# A nanobody against a Terrabacteria methyltransferase

Target, a methyltransferase from the Terrabacteria group (possibly a single domain of it): MRIFVNHHSDSSTIHASVTNIIQKEIDHRLDTLDCYLLFSKRIEQLKINILKFFIEAKALNKQIIGYGAPAKGNTLLNYCGIGKEFLAYTVDKNPHKQNLLLPGTRIPIKSPEEIKRTKPDYILILPWNLKDEIMKECSFIREWGGKFLVTIPEVEVIEP

Starting nanobody (VHH): QVQLVESGGGLVQAGASLRLSCAASGSTSDTEIKYVGWYRQAPGKQRELVAAILDLFDLPNYADSVKGRFTISRDRAKNMVYLQMNSLKPEDTAVYYCNFNYEYRGKRYNSWGQGTQVTVSS

The site was largely helical, with both hydrophobic and charged side chains. The starting binder met it mainly through CDR2, which lay against target F39, K72 and their neighbours. Residues are numbered sequentially along each chain, not by an antibody scheme. Every structure and every effect on binding described here came from computation rather than experiment.

## 1. D55->E

Here D55->E raised predicted binding. This CDR2 residue kept its backbone hydrogen bond to target K72 and added a salt bridge to it, plausibly because glutamate reaches farther than aspartate. The pose also shifted, bringing binder D58 against target W128 and binder L49 against target L38. The variant became the running best.

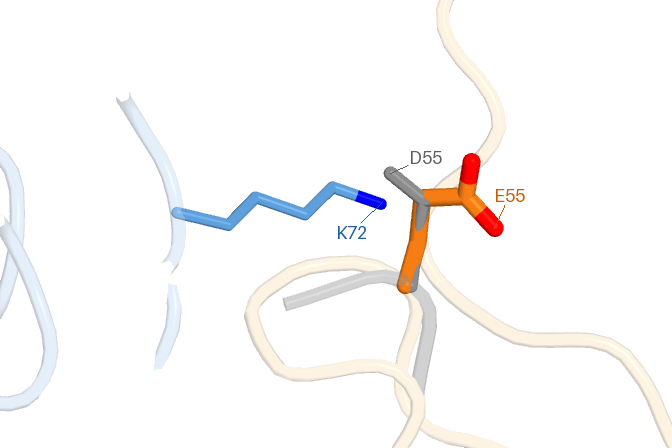
Binder D55->E beside target K72, with the old side chain in gray, the new one in orange and the target residue in blue. Only one of the repeated predictions is pictured each time, with dashes for its possible hydrogen bonds; the text counts only contacts that most of the models share.

## 2. L59->R

With L59->R, predicted binding deteriorated sharply relative to the running best. The CDR2 leucine had rested against target R42, I43 and L46, whereas the variant could not be placed reliably. A long cationic side chain probably suited neither the hydrophobic patch nor the neighbouring arginine.

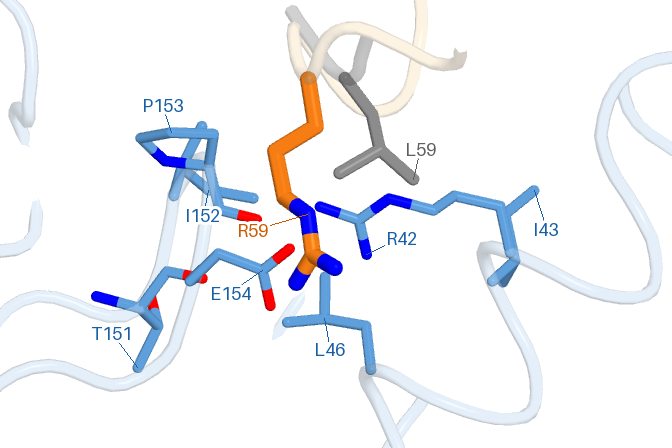
Binder L59->R laid onto the earlier pose, near target R42, I43, L46 and P153.

## 3. R108->K

When R108->K was put into the binder, predicted affinity held about level. The CDR3 arginine had hydrogen-bonded to target T32 and formed a salt bridge with target D34, while lysine found no lasting partner in a shifted pose. Those contacts apparently contributed little at this stage. The running best kept R108.

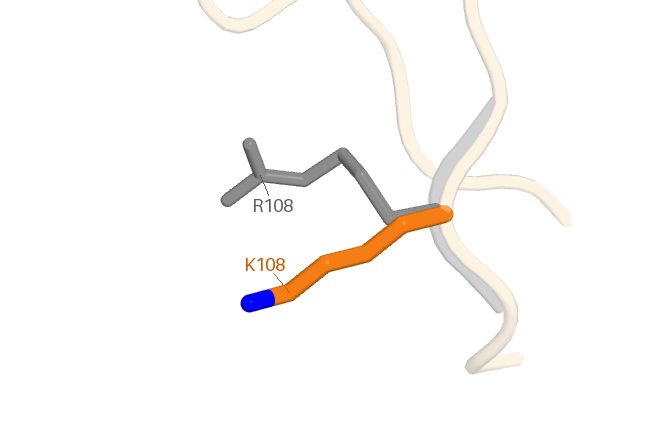
Binder R108->K, with the old binder laid onto the new pose and no target residue near enough to draw.

## 4. D58->M/P60->W/N101->D

The D58->M/P60->W/N101->D variant was expected to bind far less tightly than the running best. In CDR2, D58 had engaged target K72 and W128, and P60 target R42 and P153. In CDR3, N101 had hydrogen-bonded to target D34. No dependable pose emerged. A lost salt bridge, added bulk or repulsion between acids could each have contributed.

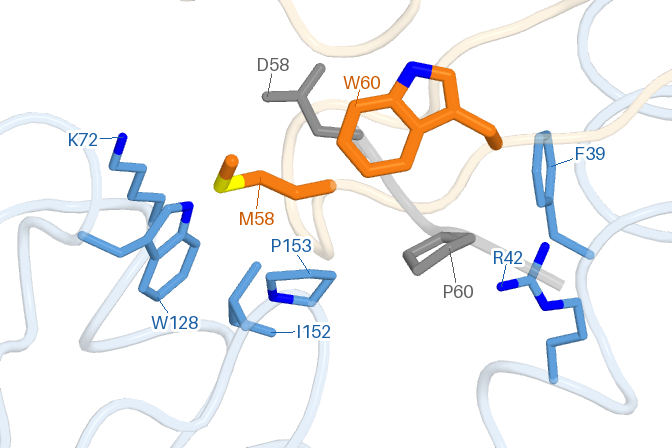
Binder D58->M/P60->W near target R42, K72, W128 and P153.

## 5. Y35->N

Here Y35->N greatly lowered predicted binding. The CDR1 tyrosine had hydrogen-bonded to target D34 and lain across target C35, L38 and F39. The smaller asparagine made no stable contact, and in the shifted pose binder E55 lost its salt bridge and binder D58 left target W128. In this setting, nothing seemed to make up for the missing ring.

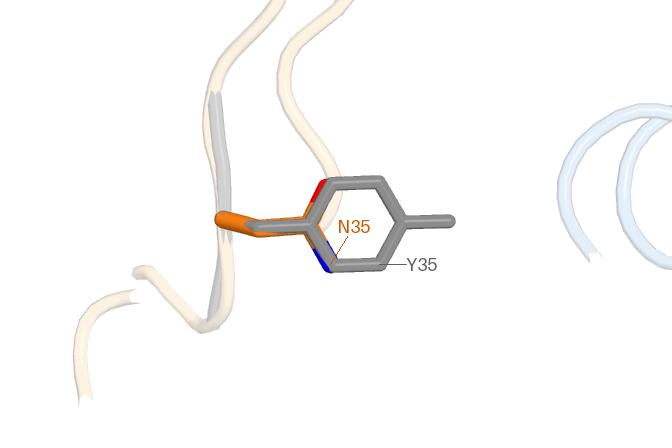
Binder Y35->N, with the old binder laid onto the new pose and no target residue within drawing range.

## 6. K34->H/Y35->N/L56->I

With K34->H/Y35->N/L56->I, predicted binding improved relative to the running best. In CDR1, K34 had stood near the like charge of target R29; histidine instead packed against that arginine and hydrogen-bonded to target D31. As the pose shifted, binder N35 hydrogen-bonded to the backbone of target R29. In CDR2, I56 extended the leucine's contact with R29 to target E25 and I26.

Relief of charge repulsion may have helped, but this trial did not separate the mutations. The asparagine that had been costly alone evidently depended on its context. All three mutations were carried forward.

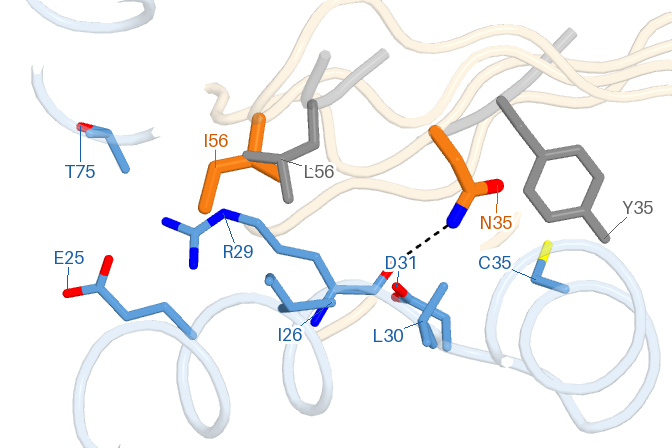
Binder Y35->N/L56->I near target E25, I26, R29 and D31.

## 7. D30->E

When D30->E was put into the binder, predicted affinity fell. Neither acid at this CDR1 position touched the target consistently, and binder L59 even regained contact with target I43. The contacts did not explain the decline.

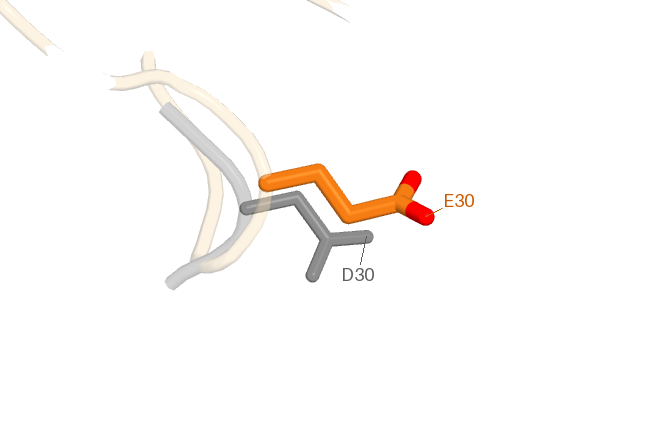
Binder D30->E, with the old binder laid onto the new pose and no target residue close enough to show.

## 8. I53->G

The I53->G variant was expected to bind much less tightly than the running best. The isoleucine had only grazed target F39, yet without it the binder's placement became uncertain. Its branched side chain may have braced CDR2, which glycine would leave more flexible.

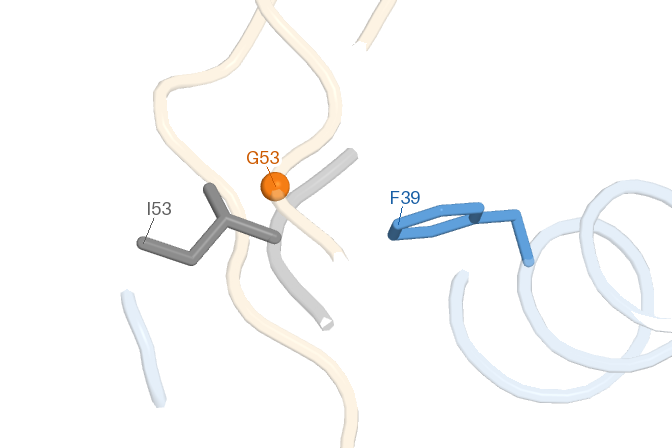
Binder I53->G beside target F39.

## 9. F57->W/D58->G/R108->Q

Here F57->W/D58->G/R108->Q lowered predicted binding steeply. Binder F57 had nestled among target I26, T75, L76 and Y79. Tryptophan lost I26, kept the others and reached target I43, K72 and W128. Glycine, however, gave up the aspartate's bonds to K72 and W128, and binder residue 108 moved from target H28 to K24.

The shifted pose also broke CDR1 contacts with target R29. The larger ring's wider reach apparently did not offset these losses, although no single mutation could be blamed.

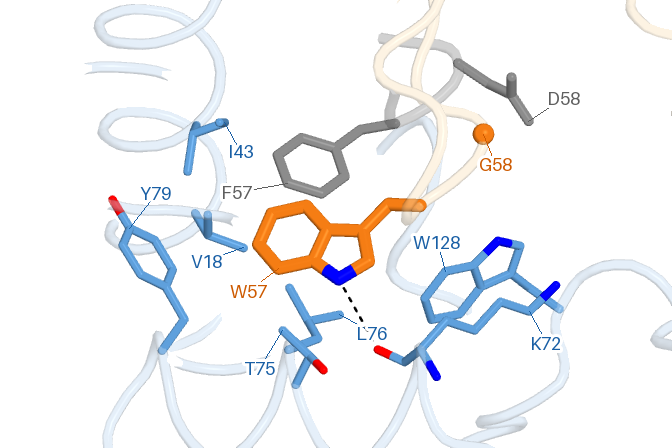
Binder F57->W/D58->G among target K72, T75, L76, Y79 and W128.

## 10. L59->V

With L59->V, predicted binding deteriorated severely relative to the running best. Leucine had touched target F39, R42 and L46, and the valine variant gave no trustworthy pose. Together with the arginine result, this suggested that the patch required leucine's length and shape as well as its hydrophobicity.

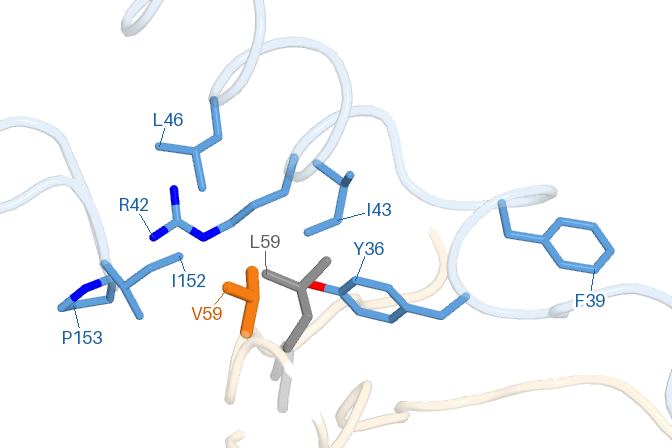
Binder L59->V near target F39, R42, I43 and L46.

## 11. N110->S

When N110->S was put into the binder, predicted affinity rose. Neither residue at this CDR3 position made a persistent target contact. Binder N35 gained packing against target C35, so the effect may have been indirect, but its cause remained unclear. S110 joined the running best.

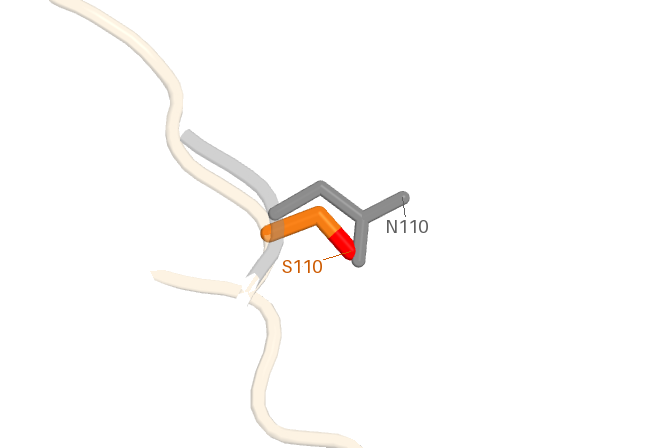
Binder N110->S, with no target residue near enough to draw.

## 12. E32->Y/A52->G/L59->T

The E32->Y/A52->G/L59->T variant was expected to bind far less tightly than the running best. Binder E32 in CDR1 had formed a salt bridge with target R29, while A52 and L59 in CDR2 had both packed against target F39. The variant had no well-defined pose. It removed a charge and hydrophobic surface together, so their shares of the loss were unresolved.

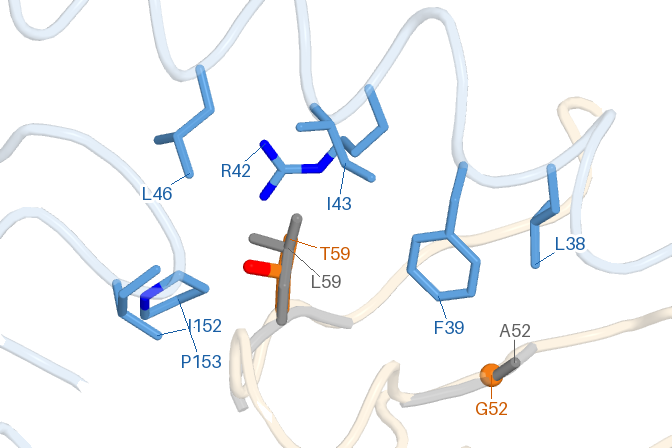
Binder A52->G/L59->T laid onto the earlier pose, near target F39, R42, I43 and L46.

## 13. L54->M

Here L54->M sharply lowered predicted binding. The CDR2 leucine had spanned target R29, L30, F39 and I43, but methionine retained only F39. The pose shifted, and CDR1 lost contacts with target R29 and D31. A branched side chain probably filled this junction better than a flexible, linear one.

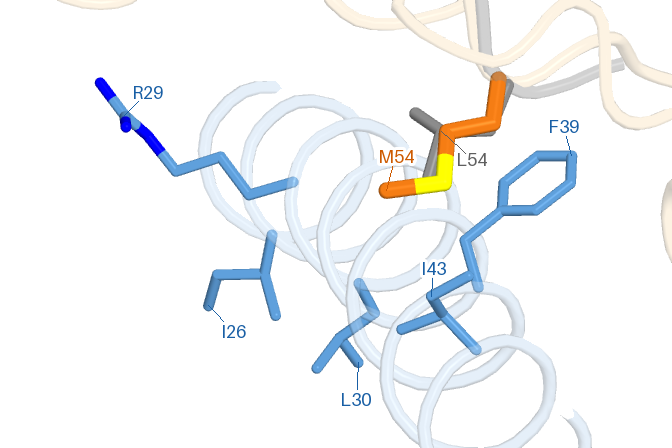
Binder L54->M among target R29, L30, F39 and I43.

## 14. T28->N/D30->E/N35->L

With T28->N/D30->E/N35->L, predicted binding deteriorated greatly relative to the running best. Of these CDR1 positions, only 35 steadily touched the target. Leucine there traded hydrogen bonds with target R29 and D31 for packing against target Y36 and F39 in an altered pose. That exchange was a plausible cause, though D30->E had already been unfavorable alone.

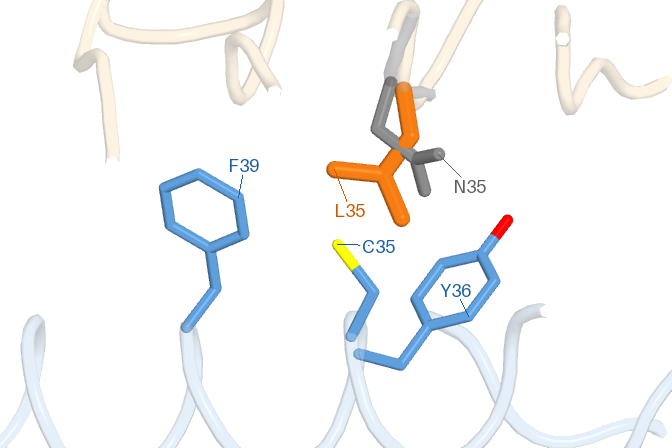
Binder N35->L near target C35, Y36 and F39, with the old binder laid onto the new pose.

## 15. H34->K

When H34->K restored the binder's original lysine, predicted affinity fell steeply. Histidine had packed against target R29 and hydrogen-bonded to target D31, whereas lysine merely brushed target Y36. The pose moved, costing binder E32 its salt bridge and binder N35 its hydrogen bonds. This reversion isolated the importance of H34 and was consistent with repulsion between lysine and target R29.

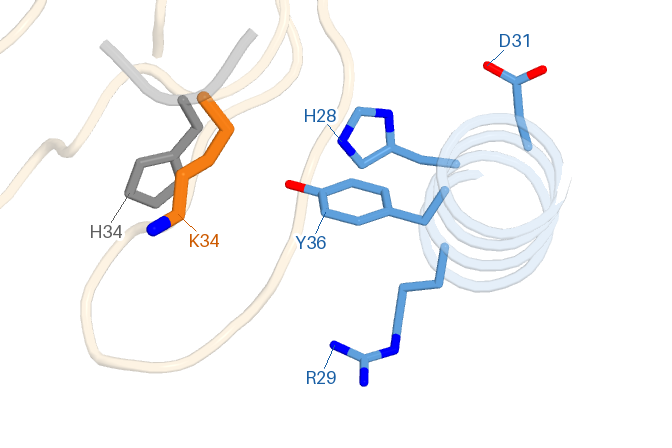
Binder H34->K near target H28, R29, D31 and Y36.

## 16. N35->Y/F57->R/N61->I

The N35->Y/F57->R/N61->I variant was expected to bind much less tightly than the running best. Binder N61 in CDR2 had hydrogen-bonded to the backbone of target L38 and packed against target F39 and R42. The variant replaced both that asparagine and the hydrogen-bonded N35, and put a charge where binder F57 had occupied a largely hydrophobic pocket. Without a reliable pose, none of these changes could be singled out.

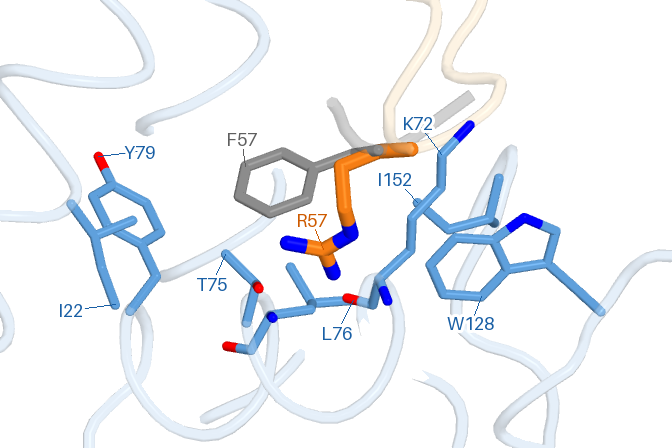
Binder F57->R laid onto the earlier pose, near target T75, L76, Y79 and W128.

## 17. H34->A/N35->I/N61->S

Here H34->A/N35->I/N61->S greatly lowered predicted binding. The nonpolar CDR1 replacements lost the hydrogen bonds to target R29 and D31 and lay toward target Y36 in a shifted pose. Binder S61 kept only the contact with target F39. Lost polar anchoring was a likely explanation for the combined effect.

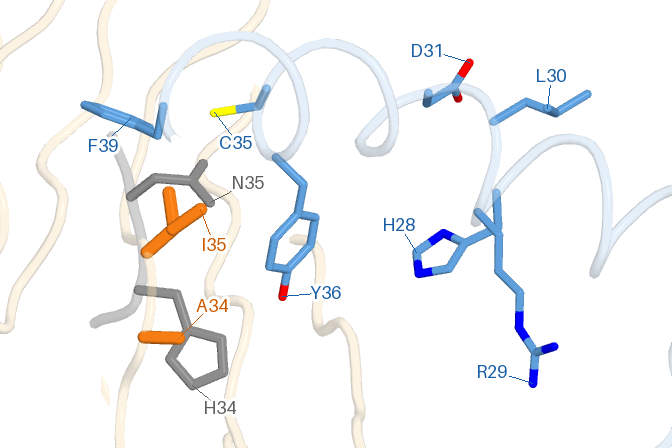
Binder H34->A/N35->I near target R29, D31, C35, Y36 and F39.

## 18. L54->Q

With L54->Q, predicted binding deteriorated sharply relative to the running best. Like methionine, glutamine kept target F39 but lost target R29, L30 and I43, and CDR1 again shed contacts as the pose moved. Since polar and nonpolar replacements behaved alike, leucine's shape appeared to matter most.

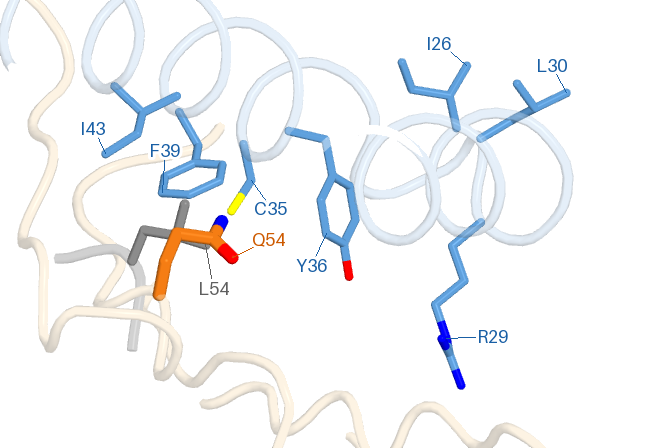
Binder L54->Q among target R29, L30, F39 and I43.

## The resulting design and the target's preferences

The best design overall came from trial 11. It carried K34->H/Y35->N/D55->E/L56->I/N110->S, had a confidently modelled interface and was predicted to bind far better than the starting nanobody.

Final sequence: QVQLVESGGGLVQAGASLRLSCAASGSTSDTEIHNVGWYRQAPGKQRELVAAILEIFDLPNYADSVKGRFTISRDRAKNMVYLQMNSLKPEDTAVYYCNFNYEYRGKRYSSWGQGTQVTVSS

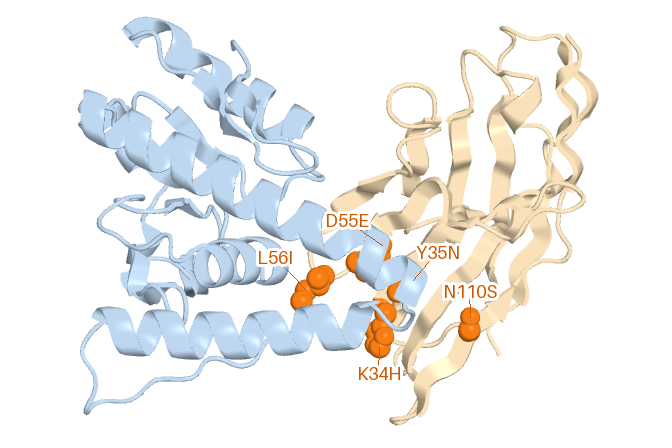
The whole final complex, with the target in pale blue, the binder in pale orange and the side chains that differ from the start as orange spheres.

The predictions favored a closely fitted hydrophobic core in the binder's CDR2, with leucines at 54 and 59 against target F39 and I43, and isoleucine retained at 53. Binder I56 and F57 covered target I26 and T75, though neither was varied alone. Beside them, glutamate was preferred at binder position 55, and binder D58 paired with target K72.

Around this core, the predictions favored polar partners for target R29 and D31: above all histidine at binder position 34, accompanied by E32 and N35. That asparagine was favored only in the company of H34 and I56. The predictions disfavored lysine facing target R29, glycine at binder position 53, methionine or glutamine at 54, and a shorter or charged side chain at 59.